# Side-chain changes in a minibinder against a ThiS family protein

This site on a ThiS family protein from Actinomycetes poses a problem of mixed chemistry. Nonpolar side chains on its strands and loops lie close to charged groups and exposed backbone, so a binder must cover greasy surface while accommodating polar atoms that would otherwise face water. All structures here are modeled, and every statement about binding is a prediction drawn from them, not a measurement.

Target sequence: MVRIVVPAVWTPQGRTDFEGTAGPLDEVIRDFAACHPQFARRLLDADGTPLRYLNICLDDDMIPRHQRVGATVGPDTVVTIISPMAGG

Starting sequence of the 89-residue minibinder: SLAAALRRPGLSRREKRRLLRQFRRNMDSYERRAVREQIRGAGNISRAQLRAIRNFFAYMIRVIDALLIPDGSGDATDDDLEEILDFFA

Backbone model:
Amino acid sequence: MVRIVVPAVWTPQGRTDFEGTAGPLDEVIRDFAACHPQFARRLLDADGTPLRYLNICLDDDMIPRHQRVGATVGPDTVVTIISPMAGG
Amino acid sequence: SLAAALRRPGLSRREKRRLLRQFRRNMDSYERRAVREQIRGAGNISRAQLRAIRNFFAYMIRVIDALLIPDGSGDATDDDLEEILDFFA
């Protein structure tokens, strides 16, 4: 099973670990957002495209924005989403 | 901030390199702050979250170090720099 870990600041008192479906990374994110509407505004733009500034690690590998289109998520992968840092 | 300064159009190569060296020197501090913010928000930090933060900062440092190679032989671009500066928006 794919494990999706969200930033704690998205869910201050709740779950941070979820299950996802393996496949192309953008589809994994879209499917995750569809299953968890409370996160959708943090995951997708108005067109339903994963936000360009999302920072995503697949296991121990940070996925640069330009490599996201070709990235795939395997069935035992941990997908970790990192929130942007406040400017001060 | 340094991230804002690095985004300004019209920076000379010398000014950009000076700001990049400052940004590079601050990266350990920025990483510690990111970890502290996660712990403050959640009361703890999971192994997956800690590894992801460390891997992301390692990636950013690789980009900055490649940009600082004096002969321009590094494999990082200005587009790579802009992508990592978004983290500090």

Each variant is made from, and compared with, the baseline, meaning the best design so far.

## The helical face against the target's loops

The first variant has methionine in place of Tyr59, a helix 3 residue that rests on target Met62 and Pro64. Computed binding goes down. The model cannot place this binder reliably, but the patch may prefer a broad ring to a flexible chain.

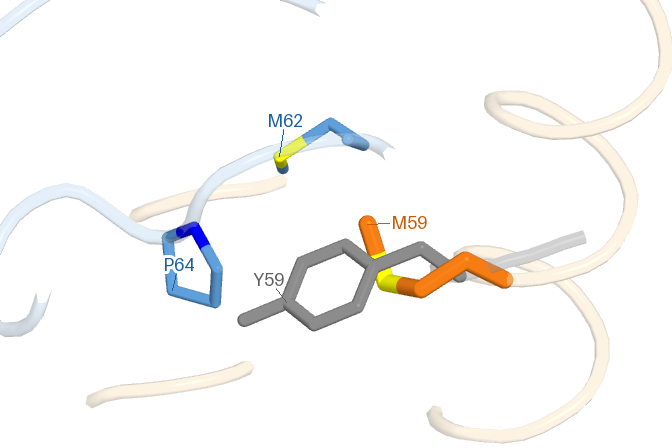
Methionine in place of Tyr59, with the old side chain gray, the new one orange, and target Met62 and Pro64 blue. Here and below, any dashes link polar atoms that lie close in one sampled model; a bond that most other predictions lack is treated as absent in the text.

On helix 4, tyrosine goes in place of Asp86, which touches target Tyr53 and forms a salt bridge with target Arg65. Predicted binding holds steady. The ring keeps the tyrosine contact without the salt bridge, suggesting that this charge pair is replaceable.

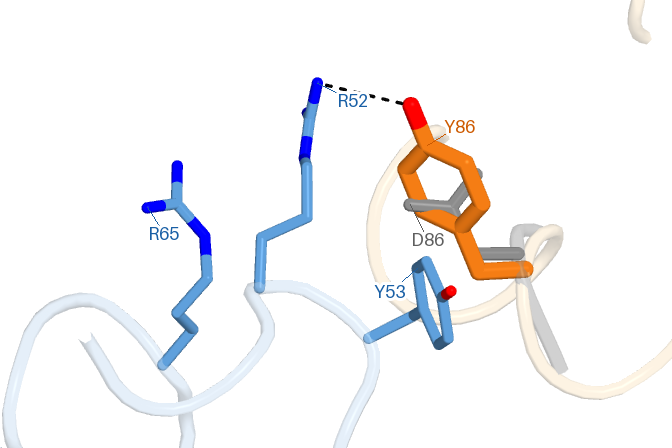
Tyrosine in place of Asp86, beside target Arg52, Tyr53 and Arg65.

Aspartate in place of Glu37 shortens a helix 2 side chain that grazes target Met85 and Ala86. Computed binding is about the same. The aspartate only brushes target Val9 and Ala86, so neither acid seems to contribute much.

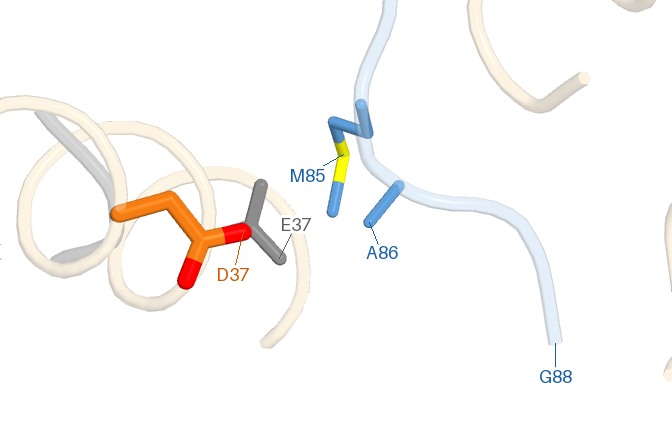
Aspartate in place of Glu37, near target Met85, Ala86 and Gly88.

Glutamate in place of Asp86 lengthens the acid that meets target Tyr53 and Arg65. This is predicted to impair binding. No dependable pose emerges, leaving it unexplained why glutamate fares worse than tyrosine.

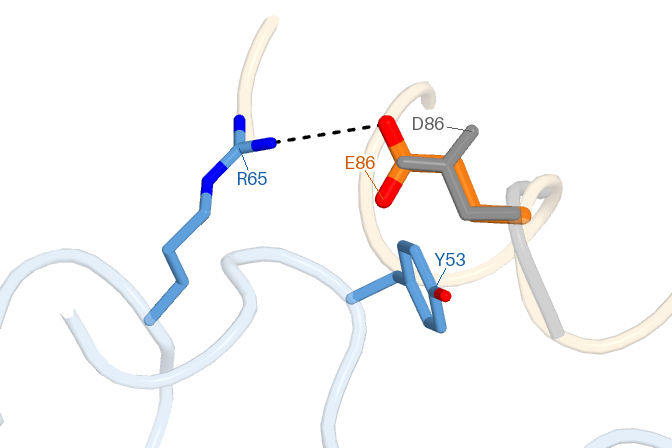
Glutamate in place of Asp86, with target Tyr53 and Arg65.

One variant combines asparagine in place of Phe56, tyrosine in place of Glu83 and leucine in place of Ala89. The phenylalanine lies against target Asn55, Met62 and Ile82, the glutamate meets target Arg65, and the alanine skims target Met85 and Gly87. Computed binding falls, and the binder's placement becomes uncertain. Lost nonpolar contact at position 56 is a plausible cause, although the changes cannot be separated.

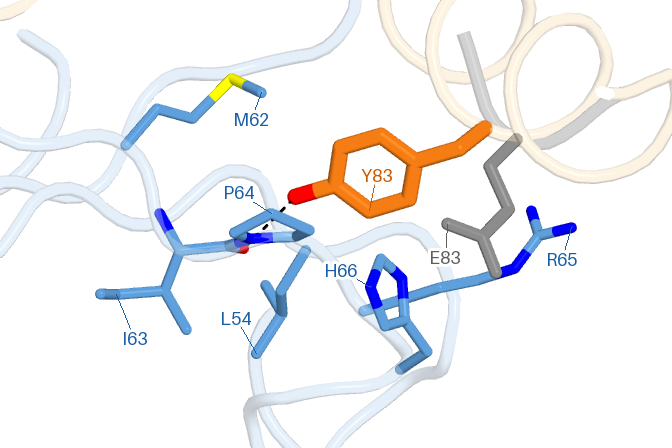
Tyrosine in place of Glu83, near target Met62, Pro64, Arg65 and His66.

Another has arginine in place of Ile53, aspartate in place of Glu83 and tyrosine in place of Phe87. Beforehand, the isoleucine grazes target Ile82, the glutamate touches target Arg65, and the phenylalanine covers target Ser83, Pro84 and Met85, sharing a backbone hydrogen bond with the last. Predicted binding scarcely moves. Arg53 leans on target Ile82 and binder Asn55 gains a hydrogen bond to target Asp60, while Tyr87 loses target Ser83. The other contacts persist, which may explain the even result.

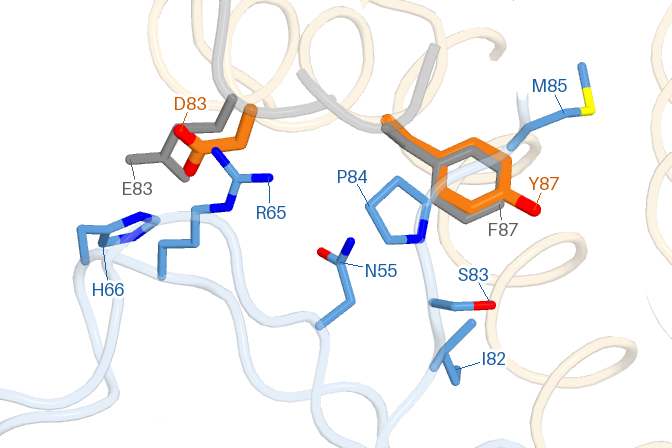
Tyrosine in place of Phe87 and aspartate in place of Glu83, with target Arg65, Ser83, Pro84 and Met85.

## The target's N-terminal segment and the patch at its Met62

Still on the starting design, glycine in place of Ala42 accompanies glutamate in place of Gln49. The alanine touches target Ala8, while the glutamine contacts target Val5 and hydrogen-bonds to the backbone of target Val6. Computed binding goes up sharply, making this the baseline. Gly42 has no stable partner, but Glu49 lies on target Pro7 and bonds to the backbone of target Ala8. Binder Glu37 and Gln38 also reach target Met85 and Val9, respectively. The helices may sit better, though neither change can be credited alone.

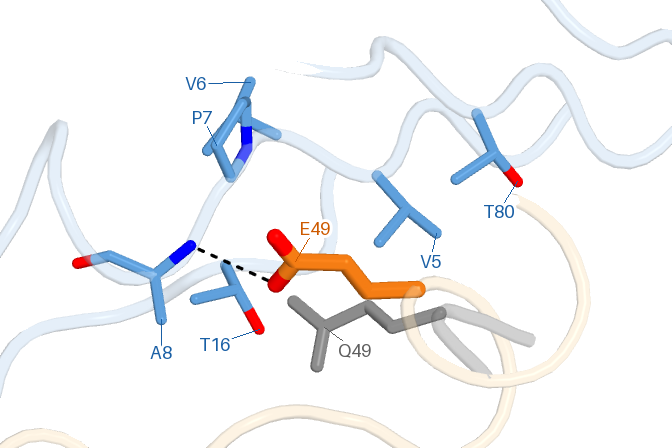
Glutamate in place of Gln49, beside target Val5, Val6, Pro7 and Ala8.

Tryptophan in place of Tyr59 enlarges the ring over target Met62 and Pro64. The change is predicted to improve binding and is kept. Trp59 has the same partners, and binder Asp80 gains a hydrogen bond to target His66. Together with the methionine result, this suggests that the patch rewards aromatic area.

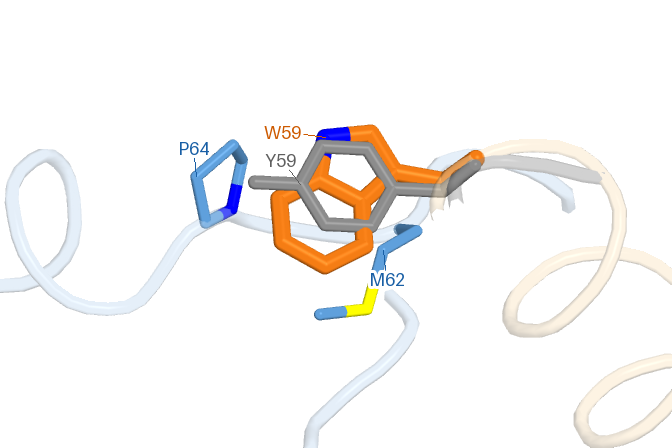
Tryptophan in place of Tyr59, against target Met62 and Pro64.

## The target's C-terminal tail and the region of its Arg65

Methionine goes in place of Glu37, which in this baseline hydrogen-bonds to the backbone of target Ala86. Computed binding stays level. The methionine rests on target Met85, apparently trading a polar contact for a comparable nonpolar one.

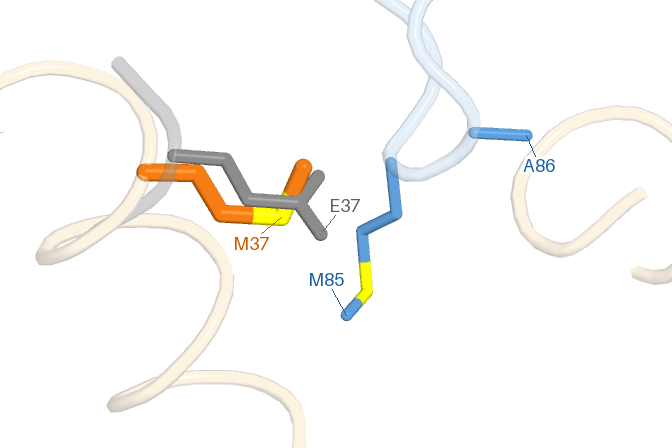
Methionine in place of Glu37, near target Met85 and Ala86.

Arginine in place of Glu37 reverses the charge beside the same backbone group. Little difference in binding is predicted. Arg37 bonds to the backbone of target Pro84 and touches target Met85, so the position seems to accept varied chemistry. Glutamate stays.

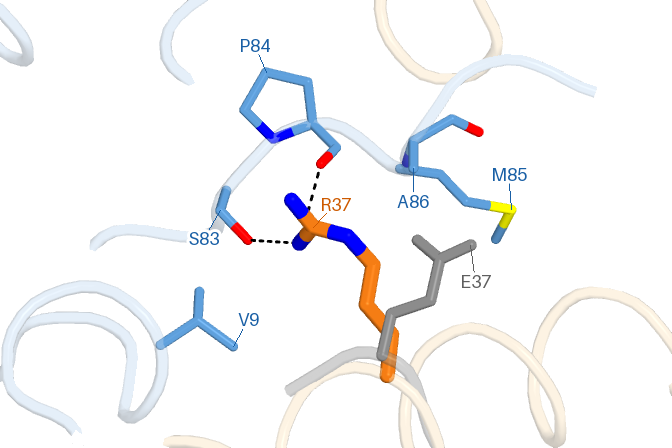
Arginine in place of Glu37, with target Pro84, Met85 and Ala86.

Methionine in place of Phe87 removes the ring lying across target Ser83, Pro84 and Met85. Computed binding goes down steeply. Met87 retains those partners and the backbone hydrogen bond, although binder Glu37 loses its bond to target Ala86. The contacts hardly explain so large a drop; a rigid, flat ring may simply fit the tail better.

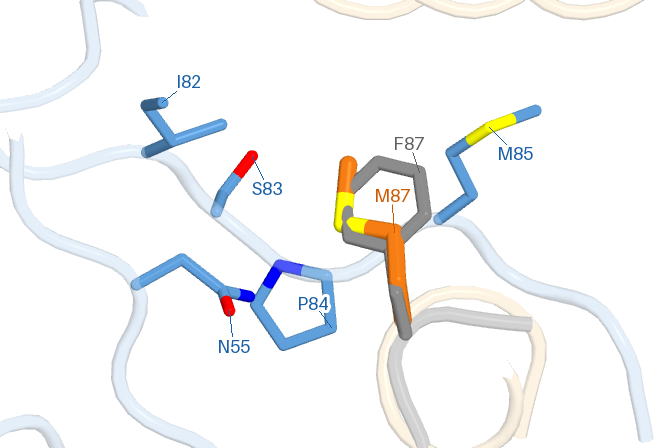
Methionine in place of Phe87, against target Ser83, Pro84 and Met85.

Glutamine in place of Glu83 neutralizes a residue that contacts target Pro64 and Arg65 and bonds to the latter's backbone. Computed binding rises, and the variant becomes the baseline. Gln83 preserves those contacts and adds a hydrogen bond to target Asn55, perhaps because an amide can donate as well as accept.

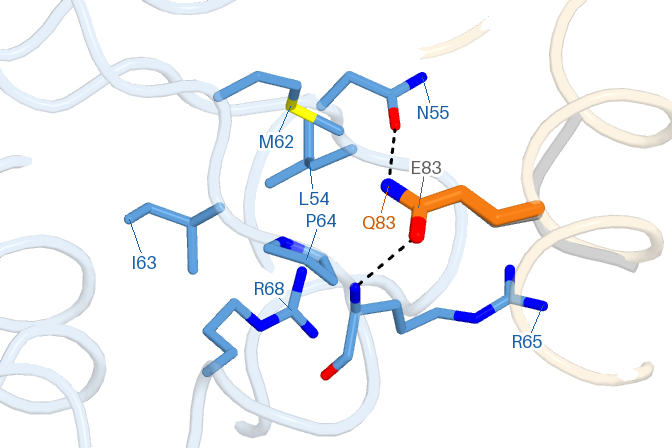
Glutamine in place of Glu83, among target Asn55, Pro64 and Arg65.

## The target's strands and their margins

Methionine in place of Glu49 exchanges the side chain that meets target Pro7 and the backbone of target Ala8. Predicted binding is essentially unchanged, so glutamate remains. Met49 touches target Pro7 and Thr80. That packing may offset the lost backbone bond, along with the contacts that binder Gln38 loses to target Val9 and Ser83, and binder Ala48 to target Val5.

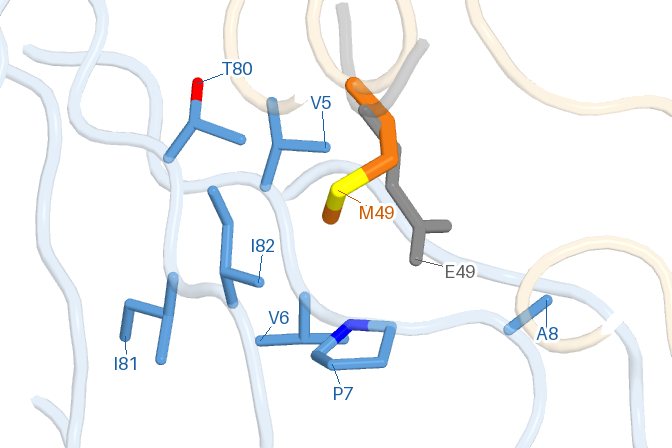
Methionine in place of Glu49, near target Pro7, Ala8 and Thr80.

Isoleucine in place of Ser46 alters a loop residue that only skims target Val5 and Thr16. It is predicted to impair binding. Ile46 finds no lasting partner, and binder Gln38 and Ala48 leave target Val9 and Val5, though the glutamine gains a bond to the backbone of target Ser83. The branched side chain may disturb the loop and shift the adjoining helices.

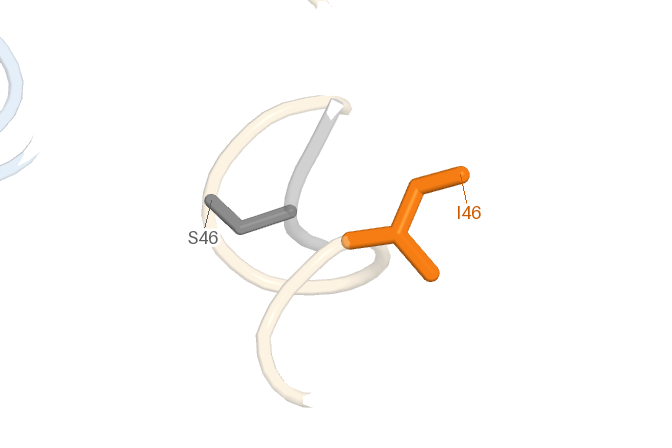
Isoleucine in place of Ser46, with the old binder laid onto the new pose and no target residue close enough to draw.

Tyrosine in place of Phe56 adds a hydroxyl to the ring against target Asn55, Met62 and Ile82. Computed binding goes down. Tyr56 keeps these neighbors and hydrogen-bonds to target Asn55, while binder Gln38 loses its bond to target Ser83. Accommodating the hydroxyl probably costs more than the new bond returns.

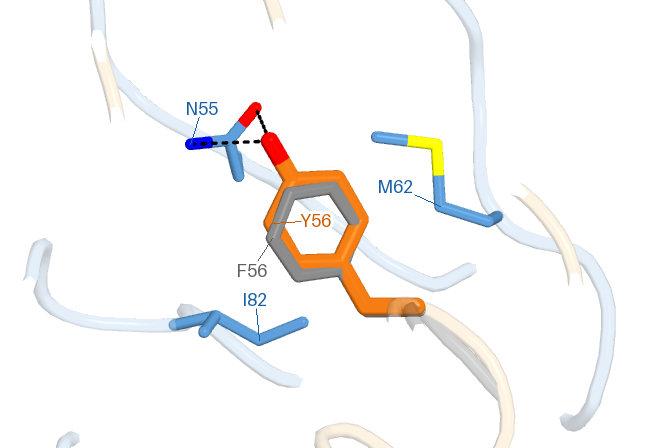
Tyrosine in place of Phe56, with target Asn55, Met62 and Ile82.

Tyrosine in place of Ala34, alanine in place of Gly42 and leucine in place of Phe56 come together. Ala34 and Gly42 lightly touch target Met85 and Pro12, respectively, while Phe56 sits against target Asn55, Met62 and Ile82. The set is predicted to improve binding and is carried forward. Tyr34 covers target Ile82 and Met85 and bonds to the backbone of target Ser83, a residue to which binder Gln38 loses its bond. Ala42 meets target Ala8 and Val9, and Leu56 keeps the phenylalanine's partners. Broader nonpolar coverage is a likely reason, but no single change is isolated.

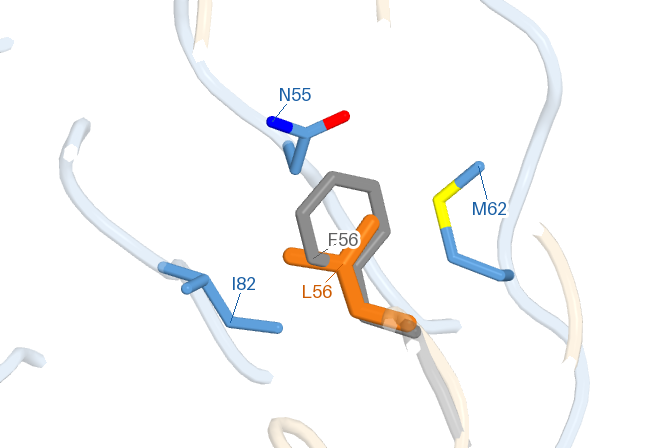
Leucine in place of Phe56, with target Asn55, Met62 and Ile82.

Arginine in place of binder Asn55 is joined by phenylalanine in place of Leu56 and glutamate in place of Asp79. The asparagine hydrogen-bonds to target Asp60, and the leucine contacts target Asn55, Met62 and Ile82. The aspartate pairs with target Arg52 and Arg65 and touches target His66. Computed binding stays about the same, and the baseline stands. Arg55 forms a salt bridge with target Asp60, and the other new residues keep their predecessors' partners. Losses elsewhere may cancel any gain: binder Arg33 leaves target Met85, binder Tyr34 leaves target Ile82, and binder Phe87 loses its backbone bond.

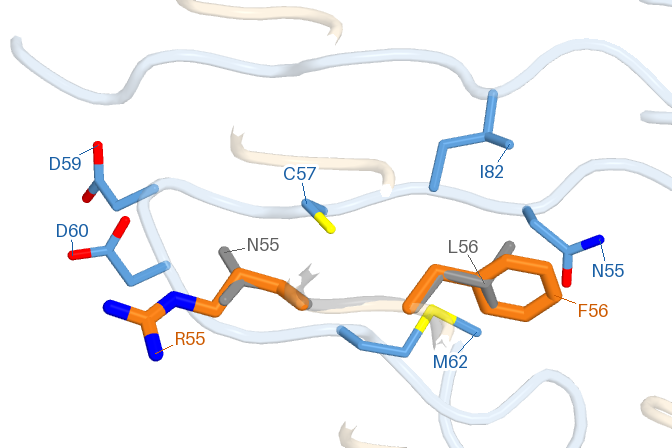
Arginine in place of binder Asn55 and phenylalanine in place of Leu56, near target Asp60, Met62 and Ile82.

## The whole interface

The best design carries Tyr34, Glu49, Leu56, Trp59 and Gln83, with position 42 back at alanine. Its computed binding is far above that of the start.

Final sequence: SLAAALRRPGLSRREKRRLLRQFRRNMDSYERRYVREQIRGAGNISRAELRAIRNLFAWMIRVIDALLIPDGSGDATDDDLEQILDFFA

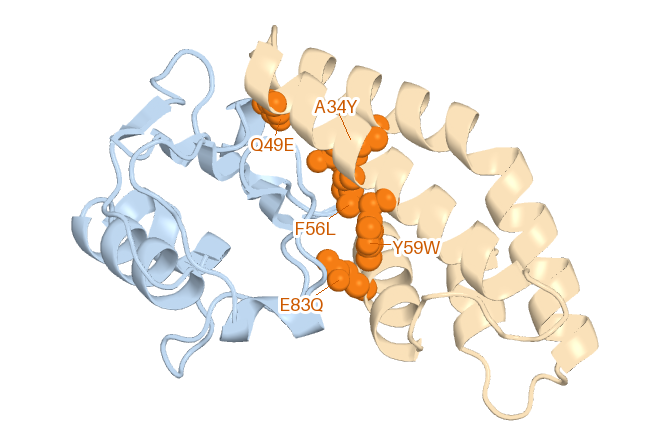
The final complex, with the target pale blue, the binder pale orange and side chains that differ from the start as orange spheres.

The predictions favor two aromatic anchors on the binder: Phe87 across target Pro84 and Met85, and Trp59 over target Met62 and Pro64. They also favor a nonpolar leucine or phenylalanine at binder position 56, and glutamine at 83 to bond with target Asn55 and the backbone of target Arg65. Binder Tyr34 and Glu49 combine packing with hydrogen bonds to the target's backbone, although their support comes from grouped changes, and methionine serves about as well at 49. Binder position 37 is permissive.

The models disfavor methionine at either anchor, tyrosine at binder position 56, isoleucine at 46 and glutamate at 86. An added hydrogen bond or salt bridge does not reliably raise predicted binding, so polar contacts appear most useful where they leave the surrounding packing intact.